# Design review: a minibinder against a DUF3788 domain-containing protein

Target, a DUF3788 domain-containing protein: MEDKKQLFRDKNVKPTEQLIAESLGEGYVIYQRFIETLENEGISLMDWRYYQDGKAWLSKGEYKWTTTRGTNKVKPIFWLSMWEDFFKVSFHFSEKVRTQLLSLPISEETKETILKAPTNGTKMKFFSVIFDVANDVPLLDIYQIAEFRKHSI

Starting binder: MTIEELEKEGEGYLKDFYETLKKYEGKNEERDKIRKEYLKKAEKELKEFLEKNGKITRKELYKFLIKLLGEYGEIYNPELYDIWKSELEYLYN

Backbone model:
């Protein structure tokens, strides 16, 4: 949405569930379902953190586990930001996995997005898959991609 | 690999990261200055690391590069940093 703006841009105002609910309005129930579903799949949100580059607070979906030797591991799955009336879920993938990602049981619209995603970088090549979530339509695709991310590069 | 080959490879990753940052972050004169300072510092630290430790493995090189990239990335551009960190970790595992 061309007129929609990113929220949570004051470094002195850390996001709370109340502020998130206010920013998303009716979309807050979709956000809550999203978080709950991911937690059941072992993906939890990083505590919100302010970043100087975008002048905004971001969170990150992380998959955490402990190895048999007791080492704690964390794998980043997606980045999360709040916008007027929707939240944005951003995946970043190595170019090496584009073909595998296209084989997932996801919608044709999402496959087209993945196919058309530009390659970035020179030595390390990557692409991004970004969802603007205002309703539950993209959620199944997001869950499939998040599960793939747990075990991919 | 010789020390010279290790330095060239390490500089390649550092320059790739900072060139990608420049493209991704867009034009900003203040940020251009910060990126240049961090790149110069990182290249110096890489050279000093190799001079001190001599011939090291590629695994050791990549681990050190992750540290160097993090000095900028964790503060200014964590999304791009996570990409480079993940790729470098994949390469040494």
């Amino acid at each position: 949405m061309e007129d929609k703006k990113q929220l949570f841009r004051d470094k002195n105002v850390k996001p709370t569930e109340q502020l998130i609910a206010e920013s998303l309005g009716e979309g807050y129930v979709i956000y809550q379902r999203f978080i709950e579903t991911l937690e059941n799949e072992g993906i939890s949100l990083m505590d919100w953190r302010y970043y100087q580059d975008g002048k905004a607070w971001l969170s990150k979906g992380e998959y955490k586990w402990t190895t048999t030797r007791g080492t704690n591991k964390v794998k980043p799955i997606f980045w999360l930001s709040m916008w007027e009336d929707f939240f944005k879920v951003s995946f970043h993938f190595s170019e090496k996995v584009r073909t595998q990602l296209l084989s997932l049981p996801i919608s044709e619209e999402t496959k087209e997005t993945i196919l058309k995603a530009p390659t970035n970088g020179t030595k390390m090549k990557f692409f991004s898959v970004i969802f603007d979530v205002a309703n539950d339509v993209p959620l199944l695709d997001i869950y499939q991609i998040a599960e793939f991310r747990k075990h991919s590069i | 690999m010789t020390i010279e080959e290790l330095e060239k490879e390490g500089e390649g990753y550092l320059k790739d990261f900072y060139e990608t940052l420049k493209k991704y972050e867009g034009k900003n004169e203040e940020r251009d200055k910060i990126r240049k300072e961090y790149l110069k510092k990182a290249e110096k630290e890489l050279k000093e690391f190799l001079e001190k430790n001599g011939k090291i493995t590629r695994k050791e090189l990549y681990k050190f590069l992750i540290k160097l990239l993090g000095e900028y990335g964790e503060i200014y551009n964590p999304e791009l940093y996570d990409i480079w960190k993940s790729e470098l970790e994949y390469l040494y595992n």

All structures and binding changes here are computed predictions, and none has been measured.

## Helix 4 and the target's basic residues

Step 1 changes S to D at position 86 and E to Y at position 87. The serine grazes target P76 and R149, while the glutamate pairs with target K96 and rests on M124. Predicted binding improves, and both mutations enter the working design. Binder D86 forms salt bridges with target K75 and R149, and binder Y87 hydrogen-bonds to target K96 while lying against M124 and I153. Charge pairing and wider nonpolar contact may both contribute.

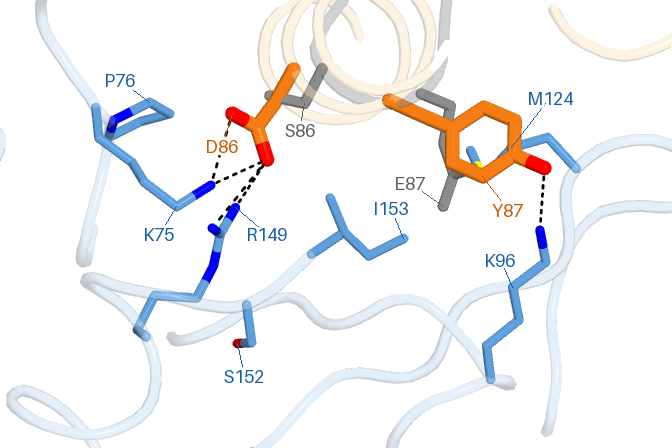
S to D at position 86 and E to Y at position 87 (old side chains gray, new orange) near target K75, K96, M124, R149 and I153 (blue). Each close-up shows one of several predicted models, with close polar atoms joined by dashes; a bond that most other predictions lack is treated as absent in the text.

## Helices 1 and 3

Step 2 changes E to V at position 9, which brushes target K123, and I to M at position 75, whose side chain has no lasting target contact. The short version: likely much worse binding. The valine makes no steady contact, and the methionine only skims target Y51, Q52 and D53. These small differences do not explain the loss.

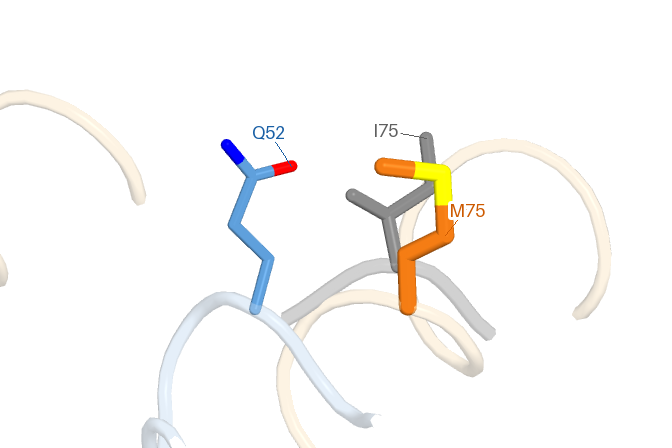
I to M at position 75, beside target Q52.

Step 3 changes K to R at position 23, lightly touching target N120, and I to T at position 75, where the side chain is unengaged. For this variant, predicted affinity declines sharply. The arginine just reaches target G121 and the threonine target Q52. Threonine may favor the helix less, but the contacts offer no clear cause.

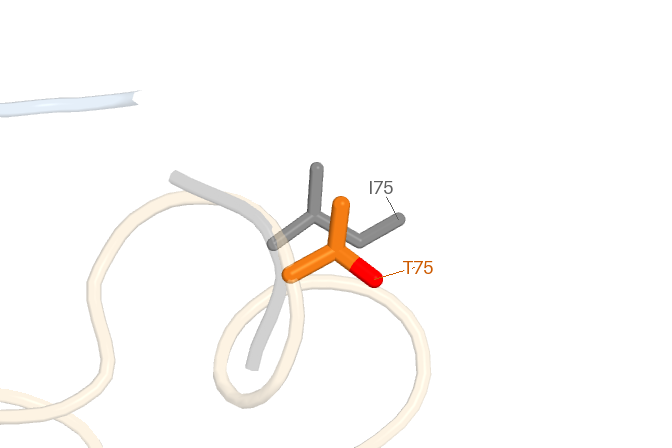
I to T at position 75, with no target residue close enough to draw.

## Contacts with target F126 and I153

Step 4 changes T to Y at position 20, which sits against target F126, and Y to W at position 90, against target I153. The pair is predicted to be strongly unfavorable for binding. The binder can no longer be placed reliably on the target. Both side chains grow, so crowding is one possible cause.

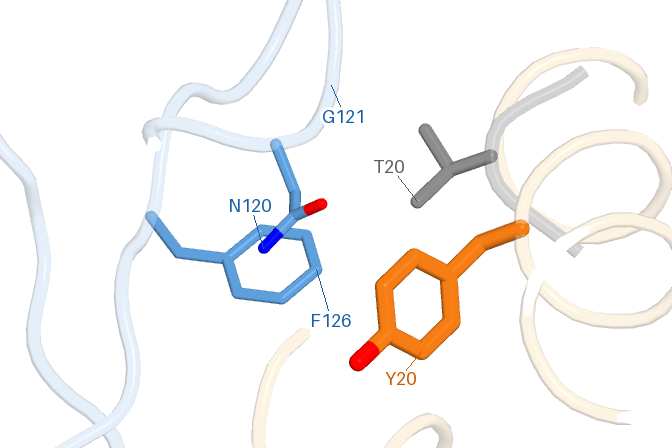
T to Y at position 20, near target N120, G121 and F126.

Step 5 changes T to N at position 20, next to target F126, and D to Y at position 86, which bridges target K75 and R149. Modelled binding trails far behind that of the working design. The asparagine still meets target F126. The tyrosine hydrogen-bonds to target K75 and the S152 backbone and touches I153, but both salt bridges disappear. Neutral contacts may be a poor substitute at this positive patch.

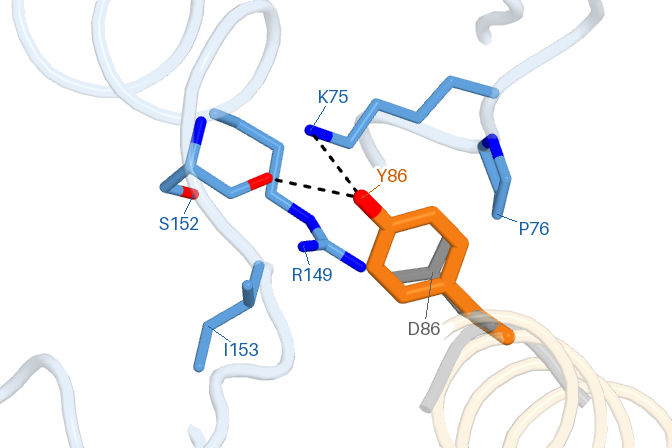
D to Y at position 86, among target K75, R149, S152 and I153.

## Around target W79

Step 6 changes E to M at position 74, in glancing contact with target R49, and P to L at position 78, seated against target Y51 and W79. Carrying these mutations, the binder is expected to bind far worse than the working design. The methionine finds no stable partner, the leucine lies against target D53, and the binder shifts, drawing its I83 off target M124 and F126. Compact proline probably fits the aromatic pair better and helps start helix 4.

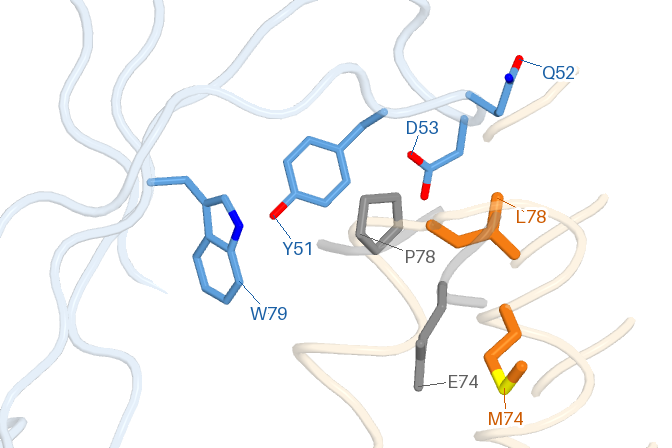
P to L at position 78 and E to M at position 74, near target Y51, D53 and W79.

Step 7 changes Y to R at position 24, which lies on target N120 and F126, and E to Q at position 79, which contacts target W79 and hydrogen-bonds to H92. Computed binding worsens greatly. The arginine only grazes target F126 and S128. The glutamine keeps the hydrogen bond but no longer packs against target H92. Losing either the ring or the negative charge could matter.

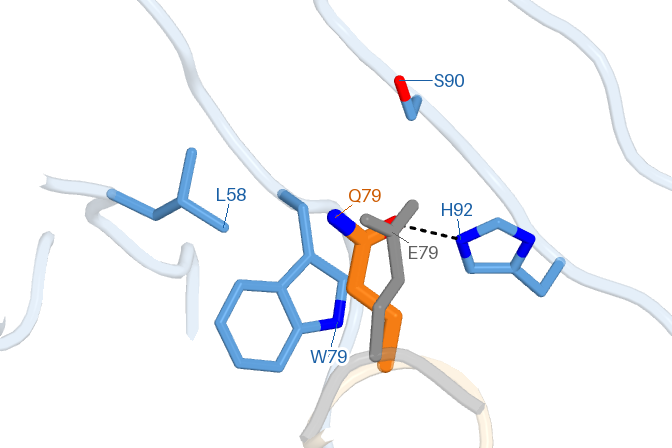
E to Q at position 79, with target L58, W79, S90 and H92.

## Aromatic side chains across the binding face

Step 8 changes Y to M at position 76, resting on target D53, and D to Y at position 86, the partner of target K75 and R149. In short, binding is likely worse. The methionine retains only faint contact with target D53, and the tyrosine again trades salt bridges for hydrogen bonds and packing. The repeat suggests that aspartate matters here, though neither step isolates it.

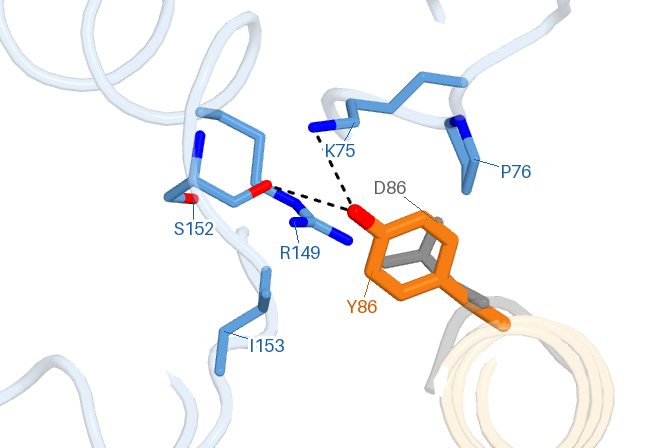
D to Y at position 86, beside target K75, P76 and R149.

Step 9 changes Y to Q at position 24, against target N120 and F126, and Y to L at position 90, against target I153. This variant's predicted affinity declines. The leucine preserves contact with target I153, while the glutamine scarcely reaches target F126. The smaller side chains may bury less surface.

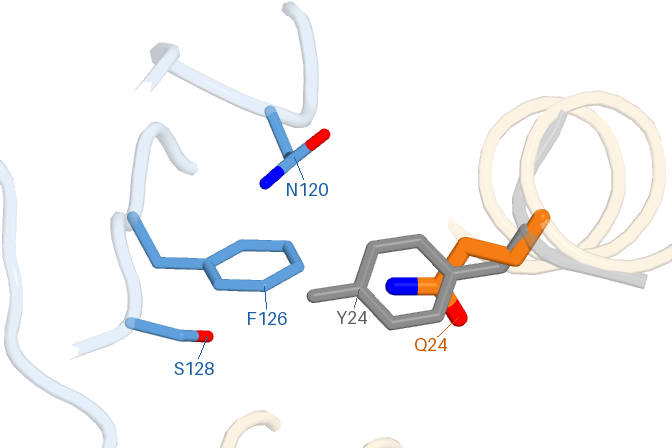
Y to Q at position 24, near target N120, F126 and S128.

Step 10 changes Y to R at position 24, on target N120 and F126, and W to F at position 84, on target M124 and F126. The combination is predicted to be favorable for binding and becomes the working design. Binder R24 brushes target H92, N120 and F126, and binder F84 stays on target M124. Elsewhere, target D53 gains a salt bridge from binder R35 and a hydrogen bond from binder Y72. The smaller ring may let the binder settle differently. Because step 7 contains the same arginine, the accompanying mutations appear to separate the two outcomes.

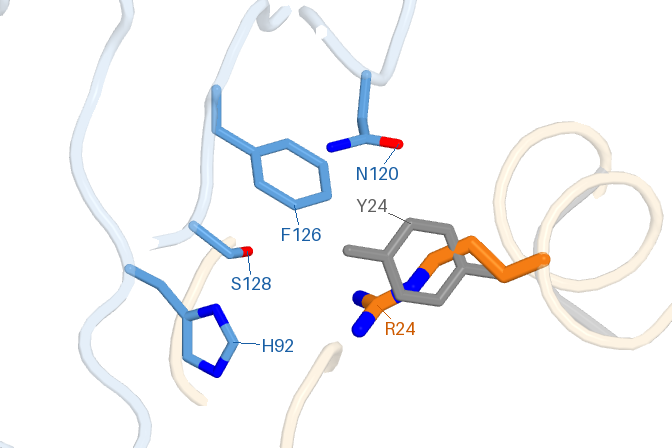
Y to R at position 24, with target H92, N120, F126 and S128.

## Along helix 4

Step 11 changes R to N at position 24, loosely touching target H92, N120 and F126, and P to D at position 78, against target Y51 and W79. Predicted binding falls far short of the working design's. The asparagine has no steady contact, and the aspartate sits beside target D53, which loses its bonds to binder R35 and Y72. Repulsion between the two acids is a plausible contributor.

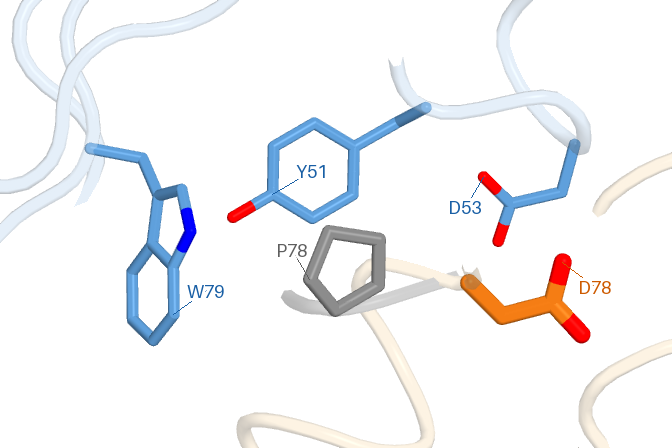
P to D at position 78, near target Y51, D53 and W79.

Step 12 changes K to I at position 85, which has no regular target partner, and D to F at position 86, which pairs with target K75 and R149 and touches P76. With these mutations, the binder is modelled to bind much more weakly than the working design. No dependable bound arrangement emerges. Phenylalanine cannot form salt bridges, so the loss fits the tyrosine results at this position.

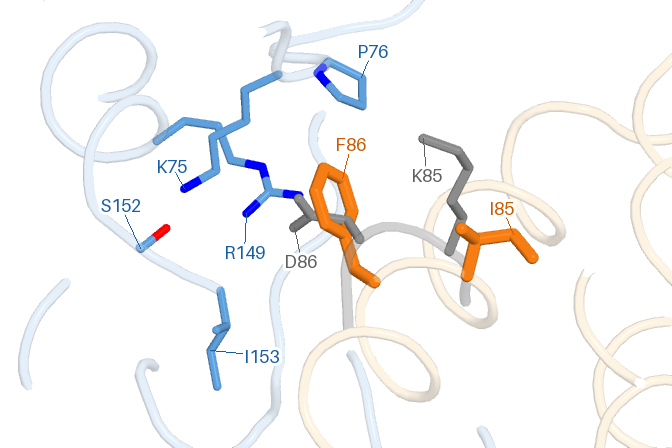
D to F at position 86 and K to I at position 85, near target K75, P76 and R149.

## The target loop from G121 to M124

Step 13 changes D to E at position 16, which hydrogen-bonds to the backbone of target T122, K123 and M124, and E to R at position 74, which skims target R49 and Y51. The predicted consequence is much weaker binding. Binder E16 still holds the loop but loses the bond to target M124, and the arginine makes no lasting contact. The longer acid may fit this backbone less well.

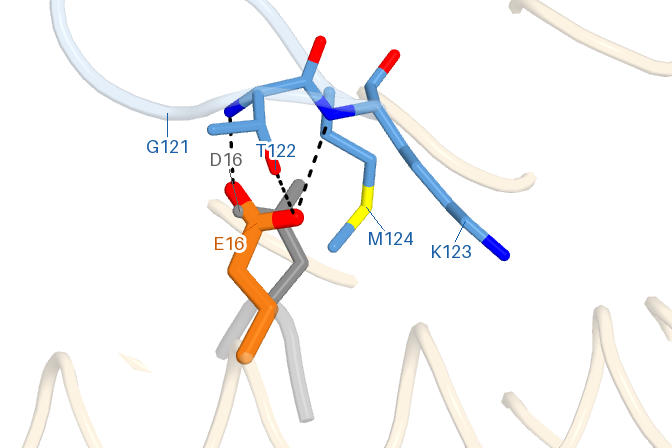
D to E at position 16, against target G121, T122, K123 and M124.

## The face of the target's strands

Step 14 changes E to D at position 74, in light contact with target R49 and Y51, and P to K at position 78, seated on target Y51 and W79. In brief, binding is likely far worse. The modelled complex is too uncertain to assign contacts. A long, charged lysine presumably cannot reproduce proline's fit.

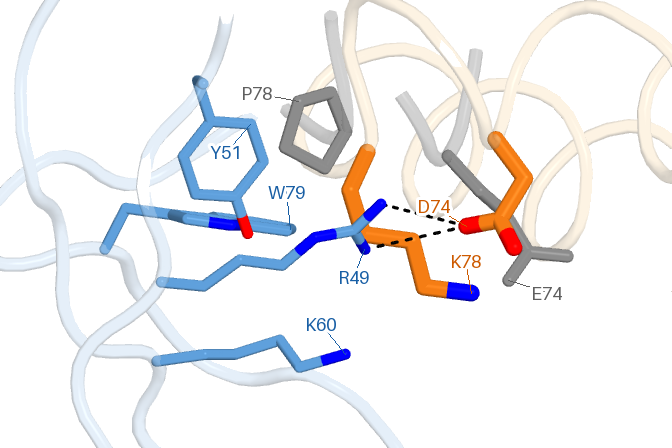
P to K at position 78 and E to D at position 74, near target R49, Y51, K60 and W79.

Step 15 changes E to A at position 79, which engages target W79 and H92, and I to E at position 83, nestled among target H92, M124 and F126. For this variant, computed affinity drops steeply. Its placement is unreliable, but removing a hydrogen-bonding group and putting charge into a largely nonpolar contact could both be costly.

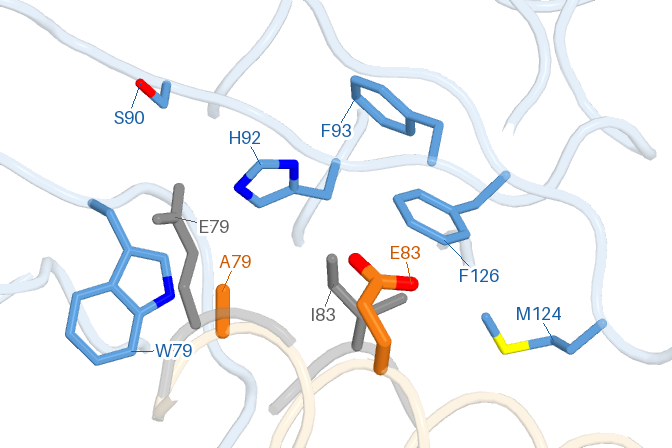
I to E at position 83 and E to A at position 79, laid onto the working design's pose near target W79, H92, M124 and F126.

## What the target wants from a binder

The best design comes from step 10 and is predicted to bind far better than the starting binder. It carries Y to R at position 24, W to F at position 84, S to D at position 86 and E to Y at position 87.

Final binder: MTIEELEKEGEGYLKDFYETLKKREGKNEERDKIRKEYLKKAEKELKEFLEKNGKITRKELYKFLIKLLGEYGEIYNPELYDIFKDYLEYLYN

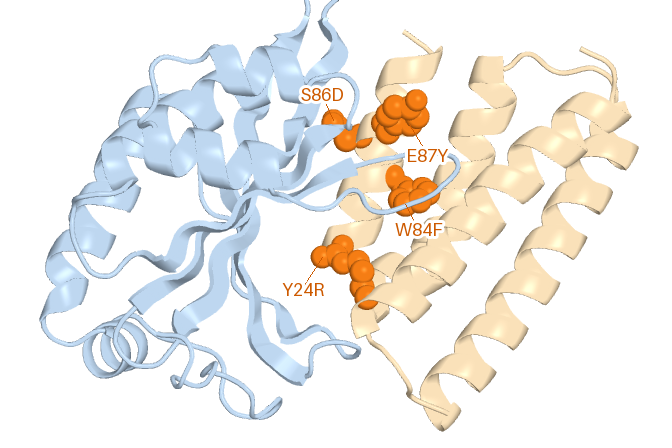
The final complex, with the target pale blue, the binder pale orange and side chains that differ from the start as orange spheres.

The predictions favor an interface carried mainly by helix 4, although paired mutations leave individual contributions uncertain. It starts with a compact proline at binder position 78 against target Y51 and W79, then a glutamate at 79 bonded to target H92. Acids at binder positions 82 and 86 meet positive charges, the first target K60 and the second target K75 and R149. Nonpolar or aromatic side chains at binder positions 80, 83, 84, 87 and 90 cover target F126, M124 and I153.

Beyond that helix, the predictions favor a short aspartate at binder position 16 for the target's loop backbone and a small side chain at 20 beside target F126. Binder R31, R35, Y72 and N77 supply positive charge or hydrogen bonds around target D53.

The modelled losses argue against replacing binder P78, removing the charge at 79 or 86, adding charge at 83, lengthening 16 or enlarging 20. Variants that replace binder E74 or I75 also fare poorly, for reasons the contacts at those positions leave open.